The target is the NIF system FeS cluster assembly NifU C-terminal domain-containing protein from Candidatus Babeliales.

Target sequence: MGLVDNNQLLVQVRQELEQMQPYVQSHGGEIELVCVKDYNVVIRLKGACDTCPLSFYTVTFGLEQRLQKTINPAIRIIVED

Starting nanobody, numbered sequentially along the chain: QVQLQESGGGLVQAGGSLRLSCAASEHSDYIFGLGWFRQAPGKEREFVAAIGDDYHHEYYADSVKGRFTISRDNAKRTQYLQMSSLKPEDTAVYYCAAYMITYDGDKRRFQHYWGQGTQVTVSS

Structure prediction before any mutation:
């Protein structure tokens, strides 16, 4: 796979995450975008039970699946403390 | 990097049972949670079940509650999905997942790792 334009990818990711905030808030959370490097999207989850595996699985999988569908299938979500 | 290997898939008649296993190749990273997802043809991958590292918290999708049981054996670095009362709509590729803690300097990070998948086919 070739190199990705991180600036273009960052803009697309930020725009999509802003549209997803109400959805994440309905699960008791809030997304903070930390950075995008290559196809790795690093976020922090705030608000709800950030140590609850069910919340982590359902929210992070949902975010990853949506970004892969709307932007690029190589995207991976990484959650940072 | 951890590698996950699923086994136990196959063809079974409706009402039958299967037990899926997922083994991790090494124990160098902390496994915070383990889980199973599935993907039927033409559908998005969906959550099935998860179990945390505190053995008291099991989570199930509504469609499998009462029929599927997840468990883990940390000494063997293996998780299991016991599937009972199988239905044709359970037909899918089942993926094992591990939710791992890694470090970037002092920063603690959490990332999913996926197995290759094992086919489960439930015939009527």
């Amino acid at each position: 796979m070739g190199l990705v334009d991180n600036n273009q990818l960052l803009v697309q990711v930020r725009q999509e995450l802003e549209q997803m905030q109400p959805y994440v808030q309905s699960h008791g959370g809030e997304i903070e975008l930390v950075c995008v490097k290559d196809y790795n999207v690093v976020i922090r989850l705030k608000g709800a039970c950030d140590t609850c595996p069910l919340s982590f699985y359902t929210v992070t999988f949902g975010l990853e699946q949506r970004l892969q569908k709307t932007i690029n299938p190589a995207i991976r979500i990484i959650v940072e403390d | 990097q951890v590698q996950l290997q699923e086994s136990g898939g196959g063809l079974v008649q409706a009402g039958g049972s299967l037990r899926l296993s997922c083994a991790a190749s090494e124990h160098s990273d902390y496994i915070f949670g383990l889980g199973w997802f599935r993907q039927a043809p033409g559908k998005e991958r969906e959550f099935v079940a998860a179990i945390g590292d505190d053995y008291h918290h099991e989570y199930y999708a509504d469609s499998v509650k009462g029929r599927f049981t997840i468990s883990r054996d940390n000494a063997k670095r293996t998780q299991y999905l016991q599937m009972s009362s199988l239905k044709p709509e359970d037909t899918a590729v089942y993926y094992c997942a591990a939710y791992m803690i890694t470090y970037d300097g002092d920063k603690r990070r959490f990332q999913h790792y996926w197995g290759q998948g094992t086919q489960v086919t439930v015939s009527s």

All structures and changes in binding described here are computed, not measured.

The calculation cannot reliably place the starting nanobody on the target. What happens with Leu34Gly/Tyr99Ile/Phe110Lys, the first substitution in CDR1 and the others in CDR3?

Result: Predicted binding is greatly improved, and a defined complex emerges. Binder Ile99 lies against the target's helical Phe56 and Tyr57, while Gly34 only grazes Tyr57. Binder Lys110 forms salt bridges with target Asp50 and Asp81, contacts Phe56 and Val79, and hydrogen-bonds to Val79 backbone to backbone. Matching grease to aromatic rings and positive charge to acids plausibly helps, though this design cannot apportion credit. It becomes the incumbent, the best so far, on which designs are built until another outranks it.

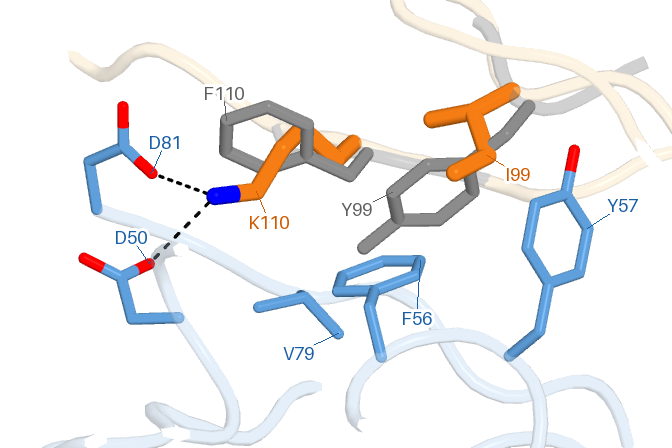
Phe110Lys and Tyr99Ile with target Asp50, Phe56, Tyr57, Val79 and Asp81; old side chains are gray, new ones orange and target residues blue. In every panel, a dashed line is a polar contact in that particular model; only those that persist from model to model count as bonds in the text.

Binder Lys110 bridges target Asp50 and Asp81 and touches Phe56 and Val79. How does Lys110Gly fare?

Result: It ranks far lower, with no reliable placement. Glycine has neither the charge nor the long hydrocarbon stem, and it loosens the backbone, so lysine probably anchors this part of CDR3.

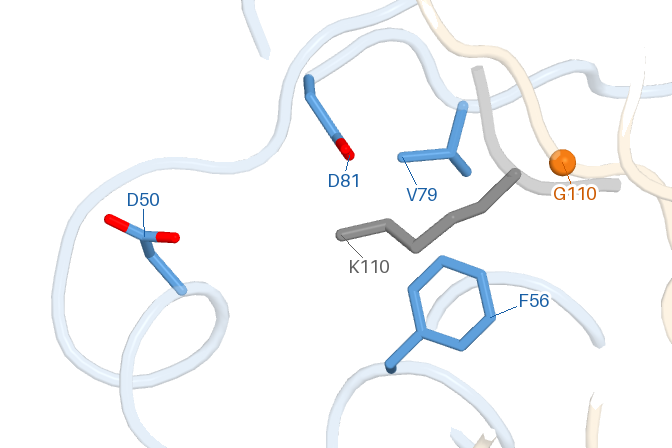
Lys110Gly with target Asp50, Phe56, Val79 and Asp81.

In CDR1, the backbone of binder Gly35 hydrogen-bonds to target Tyr57. What does Gly35Tyr do?

Result: Predicted binding is essentially unchanged, and the incumbent stays. The new ring rests against target Tyr57, and the residue hydrogen-bonds to the backbone of Pro53. Binder Phe32 and Phe47 gain contacts, but Gly33, Glu44 and Tyr59 lose some, so gains and losses seem to cancel.

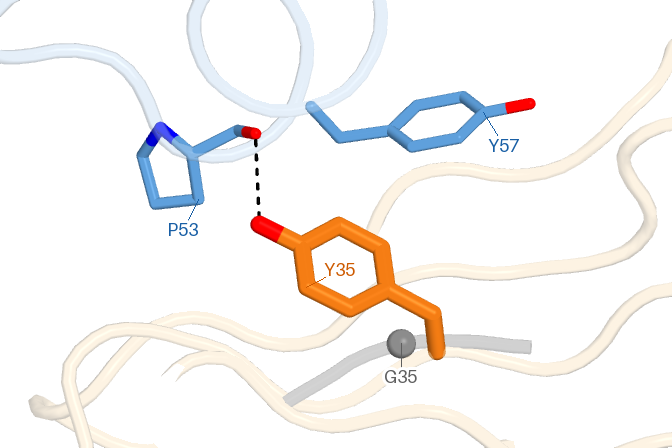
Gly35Tyr with target Pro53 and Tyr57.

Binder Gln111, in CDR3, rests on Ile78 in a target strand. What is the effect of Gln111Trp?

Result: The calculation disfavors it. Tryptophan still touches target Ile78, but binder Arg109 loses target Val42, and hydrogen bonds from binder Gly35 to target Tyr57 and binder Glu44 to target Gln65 disappear. The bulky ring may shift the nanobody without finding a new partner.

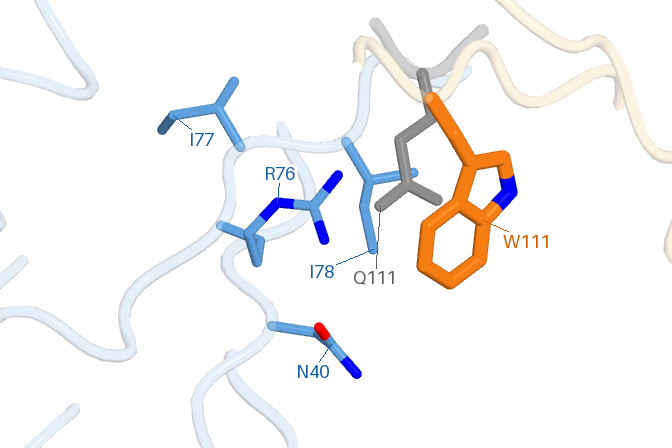
Gln111Trp with target Asn40, Arg76, Ile77 and Ile78.

Binder Tyr59, in CDR2, covers target Cys52, Pro53 and Leu54. How does Tyr59Leu compare?

Result: It ranks about level and is not retained. Leucine reaches only target Leu54. Binder Phe47 loses that residue, but binder His57 picks it up and Phe32 meets target Pro53. Neighbors apparently compensate for the smaller side chain.

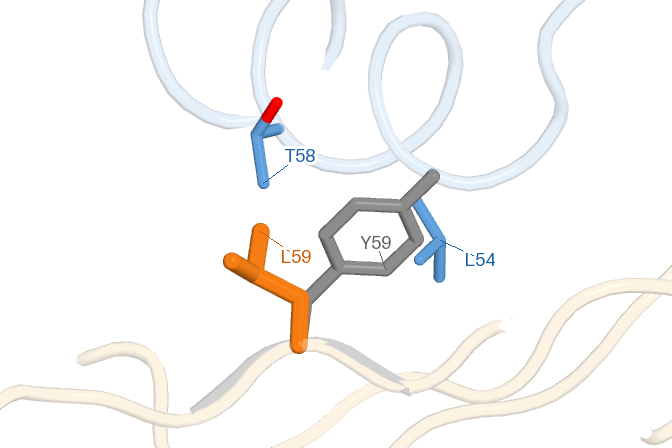
Tyr59Leu with target Leu54 and Thr58, the old binder overlaid on the new pose.

Binder Gly52, in CDR2, brushes target Pro53, Tyr59 covers target Cys52 through Leu54, and Arg108, in CDR3, holds target Asp81 by a salt bridge and a backbone hydrogen bond. What follows from Gly52Tyr/Tyr59Trp/Arg108His?

Result: The design underperforms badly in silico and has no dependable binding mode. Larger rings may crowd target Pro53 while histidine weakens the attraction to Asp81, but these effects cannot be separated.

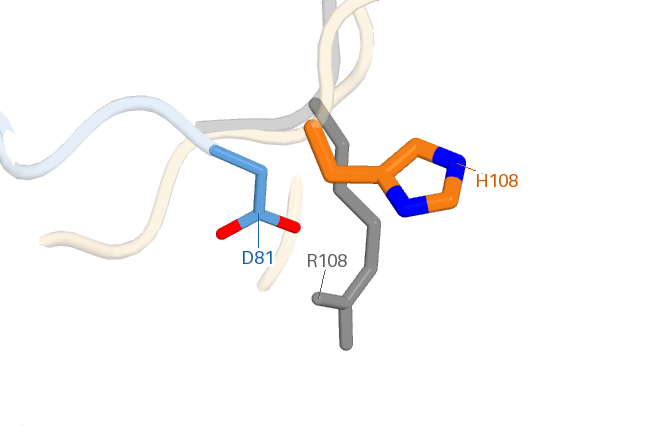
Arg108His with target Asp81.

Binder Arg109, in CDR3, stretches across the target's strand residues Val42, Ile78 and Glu80, forming a salt bridge with the last. What does Arg109Asn do?

Result: Predicted binding is reduced. Asparagine retains only target Ile78, and binder Lys110 loses its packing against target Val79. A short, neutral side chain seems unable to span the strands or pair with the acid.

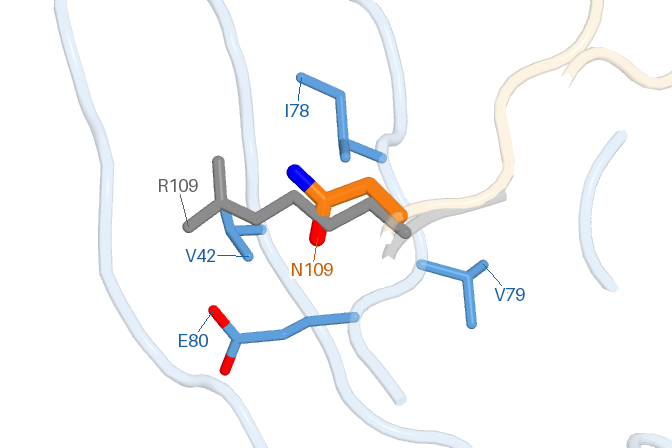
Arg109Asn with target Val42, Ile78, Val79 and Glu80.

Binder Gly34 skims target Tyr57, while Arg108 and Arg109 form salt bridges with target Asp81 and Glu80, respectively. How does Gly34Thr/Arg108Lys/Arg109Lys fare?

Result: It ranks lower. Thr34 gains a backbone hydrogen bond to target Tyr57, but the new lysines touch the acids without forming salt bridges, and binder Lys110 loses its bridge to target Asp81. Arginine's broad, forked tip may suit these acids better, although the threonine could also contribute to the decline.

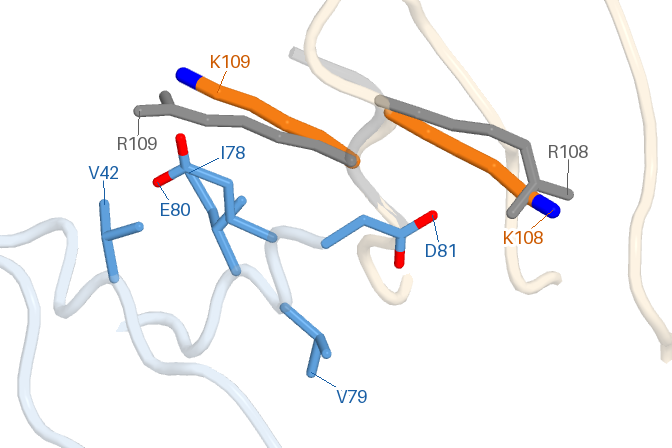
Arg109Lys and Arg108Lys with target Val42, Ile78, Val79, Glu80 and Asp81.

In CDR2, binder Ala50 touches target Tyr57, Asp53 has no lasting partner, and Tyr59 lies over target Cys52 through Leu54. What is the effect of Ala50Trp/Asp53Glu/Tyr59Trp?

Result: The combination is predicted to impair binding. Both tryptophans contact target Pro53, Trp50 also meets Tyr57, and binder Glu53 remains unengaged. Binder Gly33 and Gly35 lose their backbone hydrogen bonds to target Tyr57, and Glu44 its bond to target Gln65. The added bulk may push CDR1 away from the helix.

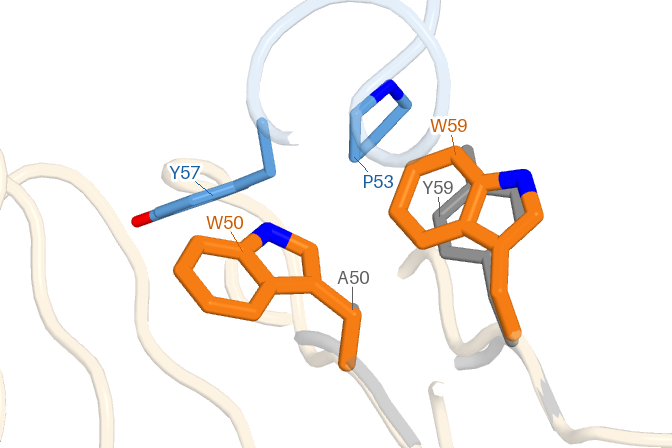
Tyr59Trp and Ala50Trp with target Pro53 and Tyr57, the old binder overlaid on the new pose.

Binder Ile99 sits against the rings of target Phe56 and Tyr57. What happens with Ile99Asp?

Result: Predicted binding is sharply reduced, and the calculation no longer settles on a complex. Aspartate probably pays heavily for shedding water beside aromatic rings that offer no countercharge.

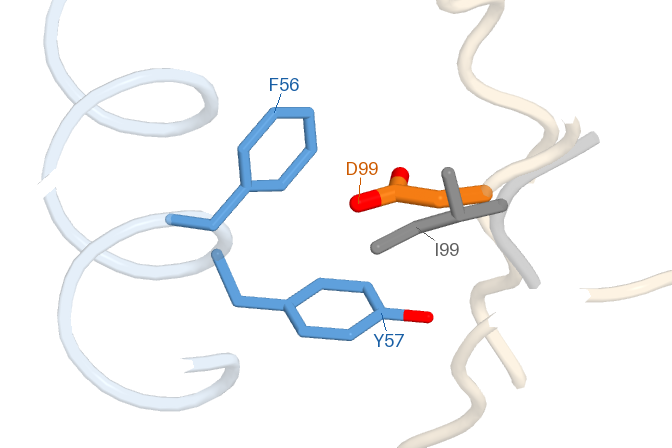
Ile99Asp with target Phe56 and Tyr57, overlaid on the earlier design's pose.

Binder Gly33, in CDR1, makes a backbone hydrogen bond to target Tyr57. What does Gly33Ser do?

Result: The calculation favors it, and Ser33 enters the incumbent. Serine keeps the bond and adds close contact with target Pro53 and Tyr57, apparently filling a small gap. An unfavorable approach of binder Lys107 to the like-charged target Arg44 also disappears, as does binder Lys110's packing against target Val79.

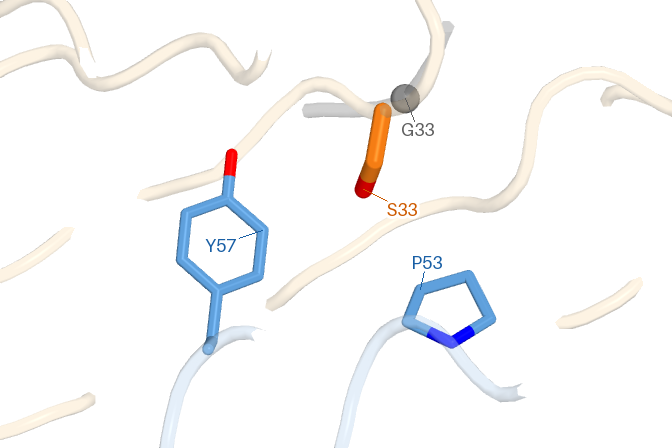
Gly33Ser with target Pro53 and Tyr57.

Binder His112, in CDR3, contacts the target's helical Tyr57, Thr60 and Phe61 and hydrogen-bonds to Thr60. How does His112Ile compare?

Result: It outperforms the incumbent in silico and takes its place. Isoleucine touches the same residues without the hydrogen bond. This largely hydrophobic patch seems to reward a nonpolar fit more than that polar link.

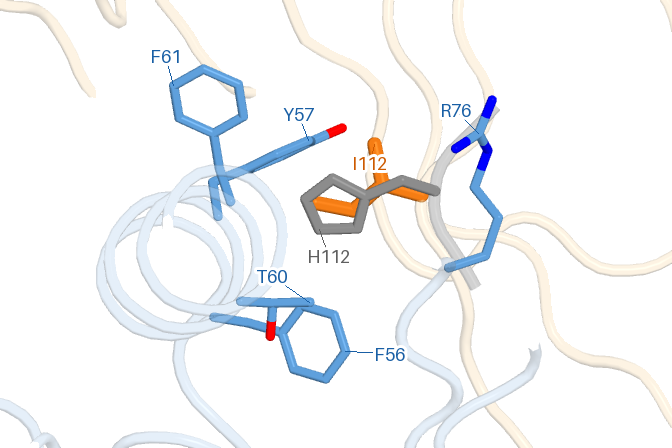
His112Ile with target Phe56, Tyr57, Thr60, Phe61 and Arg76.

Binder Ser33 nestles against target Pro53 and Tyr57, with a backbone hydrogen bond to the latter. What follows from Ser33Ile?

Result: Predicted binding is reduced. Isoleucine touches both residues but loses the hydrogen bond that glycine and serine each made. Its larger, branched side chain probably holds the backbone too far away.

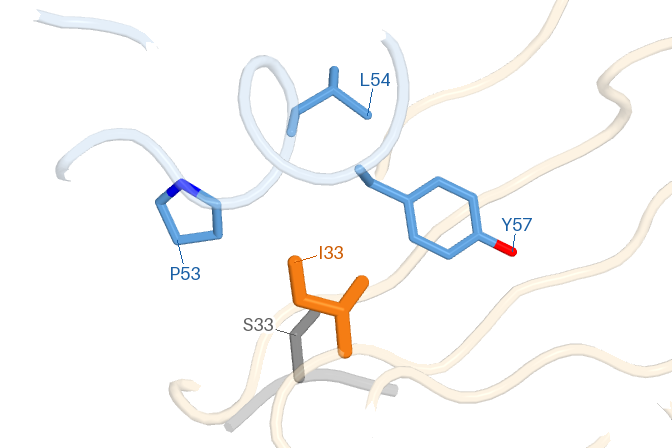
Ser33Ile with target Pro53, Leu54 and Tyr57.

Binder Gly34, Gly35 and Ala50 all border target Tyr57, through a glancing touch, a backbone hydrogen bond and packing, respectively. How does Gly34Asp/Gly35Gln/Ala50Gly fare?

Result: It is strongly disfavored by the calculation, which finds no trustworthy arrangement. Adding charged and polar groups near the ring while removing a methyl group may spoil its pocket. Size at binder position 35 is unlikely to be the whole explanation, since tyrosine was tolerated there.

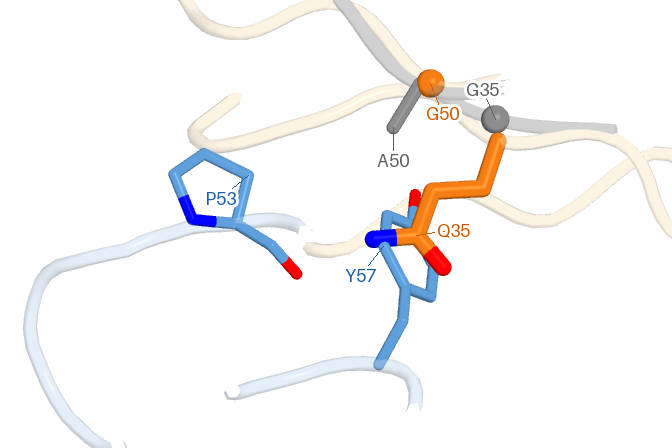
Gly35Gln and Ala50Gly with target Pro53 and Tyr57, overlaid on the earlier design's pose.

Binder Lys107, in CDR3, leans on target Glu80. What is the effect of Lys107Arg?

Result: Predicted binding is about the same, so lysine stays. Arginine makes the same contact, also without a salt bridge, suggesting that either long, basic residue serves.

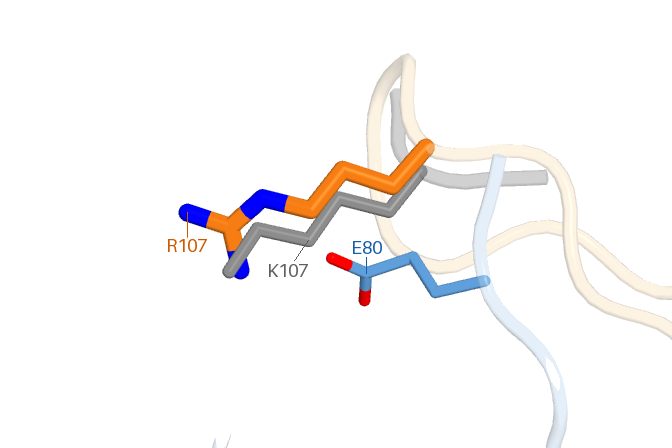
Lys107Arg with target Glu80.

Binder Thr102, in CDR3, has no persistent contact with the target. What happens with Thr102Tyr?

Result: The ranking hardly moves, and the substitution is not carried forward. Tyrosine just reaches target Ile78, while binder Lys110 trades its salt bridge with target Asp81 for a hydrogen bond to the backbone of target Asp50. Position 102 appears peripheral.

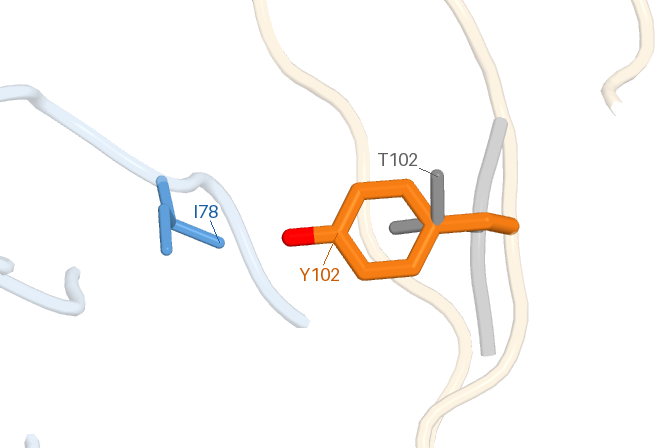
Thr102Tyr with target Ile78.

Binder Arg109 lies across target Val42 and Ile78 and pairs with Glu80. What does Arg109Pro do?

Result: It underperforms in silico. Proline only grazes target Ile78, Val79 and Glu80. Binder Lys107 loses target Glu80, and both Arg108's backbone bond and Lys110's salt bridge to target Asp81 vanish. Besides removing the charge, proline's rigid ring likely distorts this stretch of the loop.

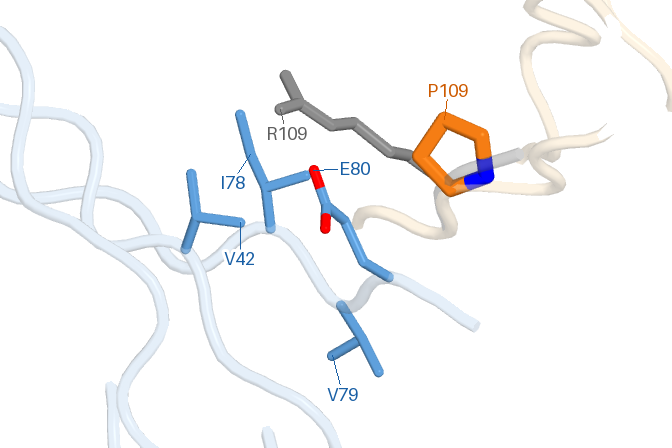
Arg109Pro with target Val42, Ile78, Val79 and Glu80.

Binder Phe32, in CDR1, rests on target Thr51, while in CDR3 Ala98 brushes target Tyr57 and Arg108 pairs with target Asp81. How does Phe32His/Ala98Val/Arg108His compare?

Result: It ranks lower. His32 has no stable contact, Val98 remains marginal, and His108 hydrogen-bonds to target Asp81 without a salt bridge. Binder Lys110 loses its bridge to that acid too, and Ser33 and Ile112 lose target Pro53 and Phe61, respectively. Weaker charge pairing and poorer packing may both matter.

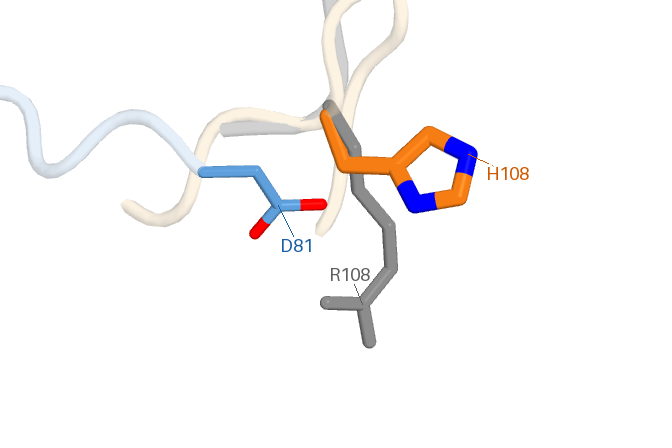
Arg108His with target Asp81.

Binder Gly52 skims target Pro53, Tyr59 covers target Cys52 through Leu54, and Ala97, in CDR3, touches target Tyr57. What follows from Gly52Val/Tyr59Leu/Ala97Leu?

Result: The combination is predicted to impair binding severely. Val52 and Leu59 meet target Pro53, but Leu97 makes no lasting contact. Binder Ser33 and Gly35 lose their backbone bonds to target Tyr57, though Ser33 forms a different hydrogen bond to it, and Lys107 again nears target Arg44. Because Tyr59Leu alone was neutral on an earlier incumbent, added bulk at binder position 52 or 97 is the likelier cause.

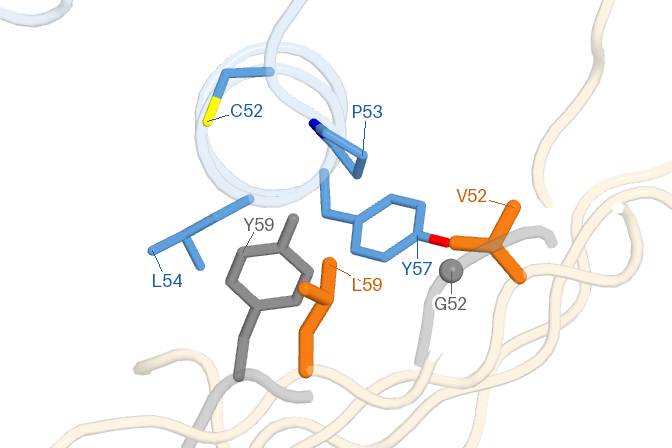
Tyr59Leu and Gly52Val with target Cys52, Pro53, Leu54 and Tyr57.

The best design overall carries Gly33Ser/Leu34Gly/Tyr99Ile/Phe110Lys/His112Ile. It ranks far above the start, and its interface is predicted with confidence.

Final sequence: QVQLQESGGGLVQAGGSLRLSCAASEHSDYIFSGGWFRQAPGKEREFVAAIGDDYHHEYYADSVKGRFTISRDNAKRTQYLQMSSLKPEDTAVYYCAAIMITYDGDKRRKQIYWGQGTQVTVSS

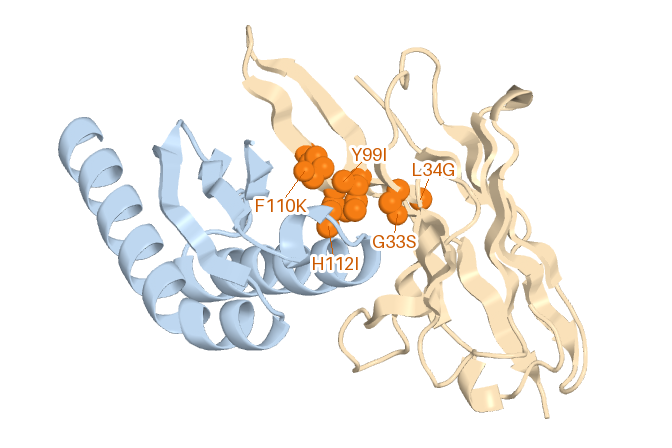
The final complex, with the target pale blue, the binder pale orange and side chains that differ from the start as orange spheres.

The predictions favor a binder that serves two different surfaces. The first is the target's hydrophobic helical face, centered on Tyr57 and flanked by Pro53, Phe56 and Phe61. It suits aliphatic side chains at binder positions 99 and 112, supported by framework Phe37, Phe47 and Trp114. A small serine at 33 adds contact while keeping its backbone bond to target Tyr57. The second is the target's strand from Ile78 to Glu80, together with Asp81 and Asp50. Here the predictions favor long, positive side chains: lysine at binder position 110, arginine at 109 and probably arginine at 108, with backbone hydrogen bonds securing the loop.

The calculations argue against an acid at binder position 99, glycine at 110, short neutral residues at 109, tryptophan at 111 and isoleucine at 33. Enlarging 50, 52 or 97 also looks unfavorable, though these were changed only in combinations. Positions 35, 59, 102 and 107 each tolerate the one substitution tried alone, without predicted gain.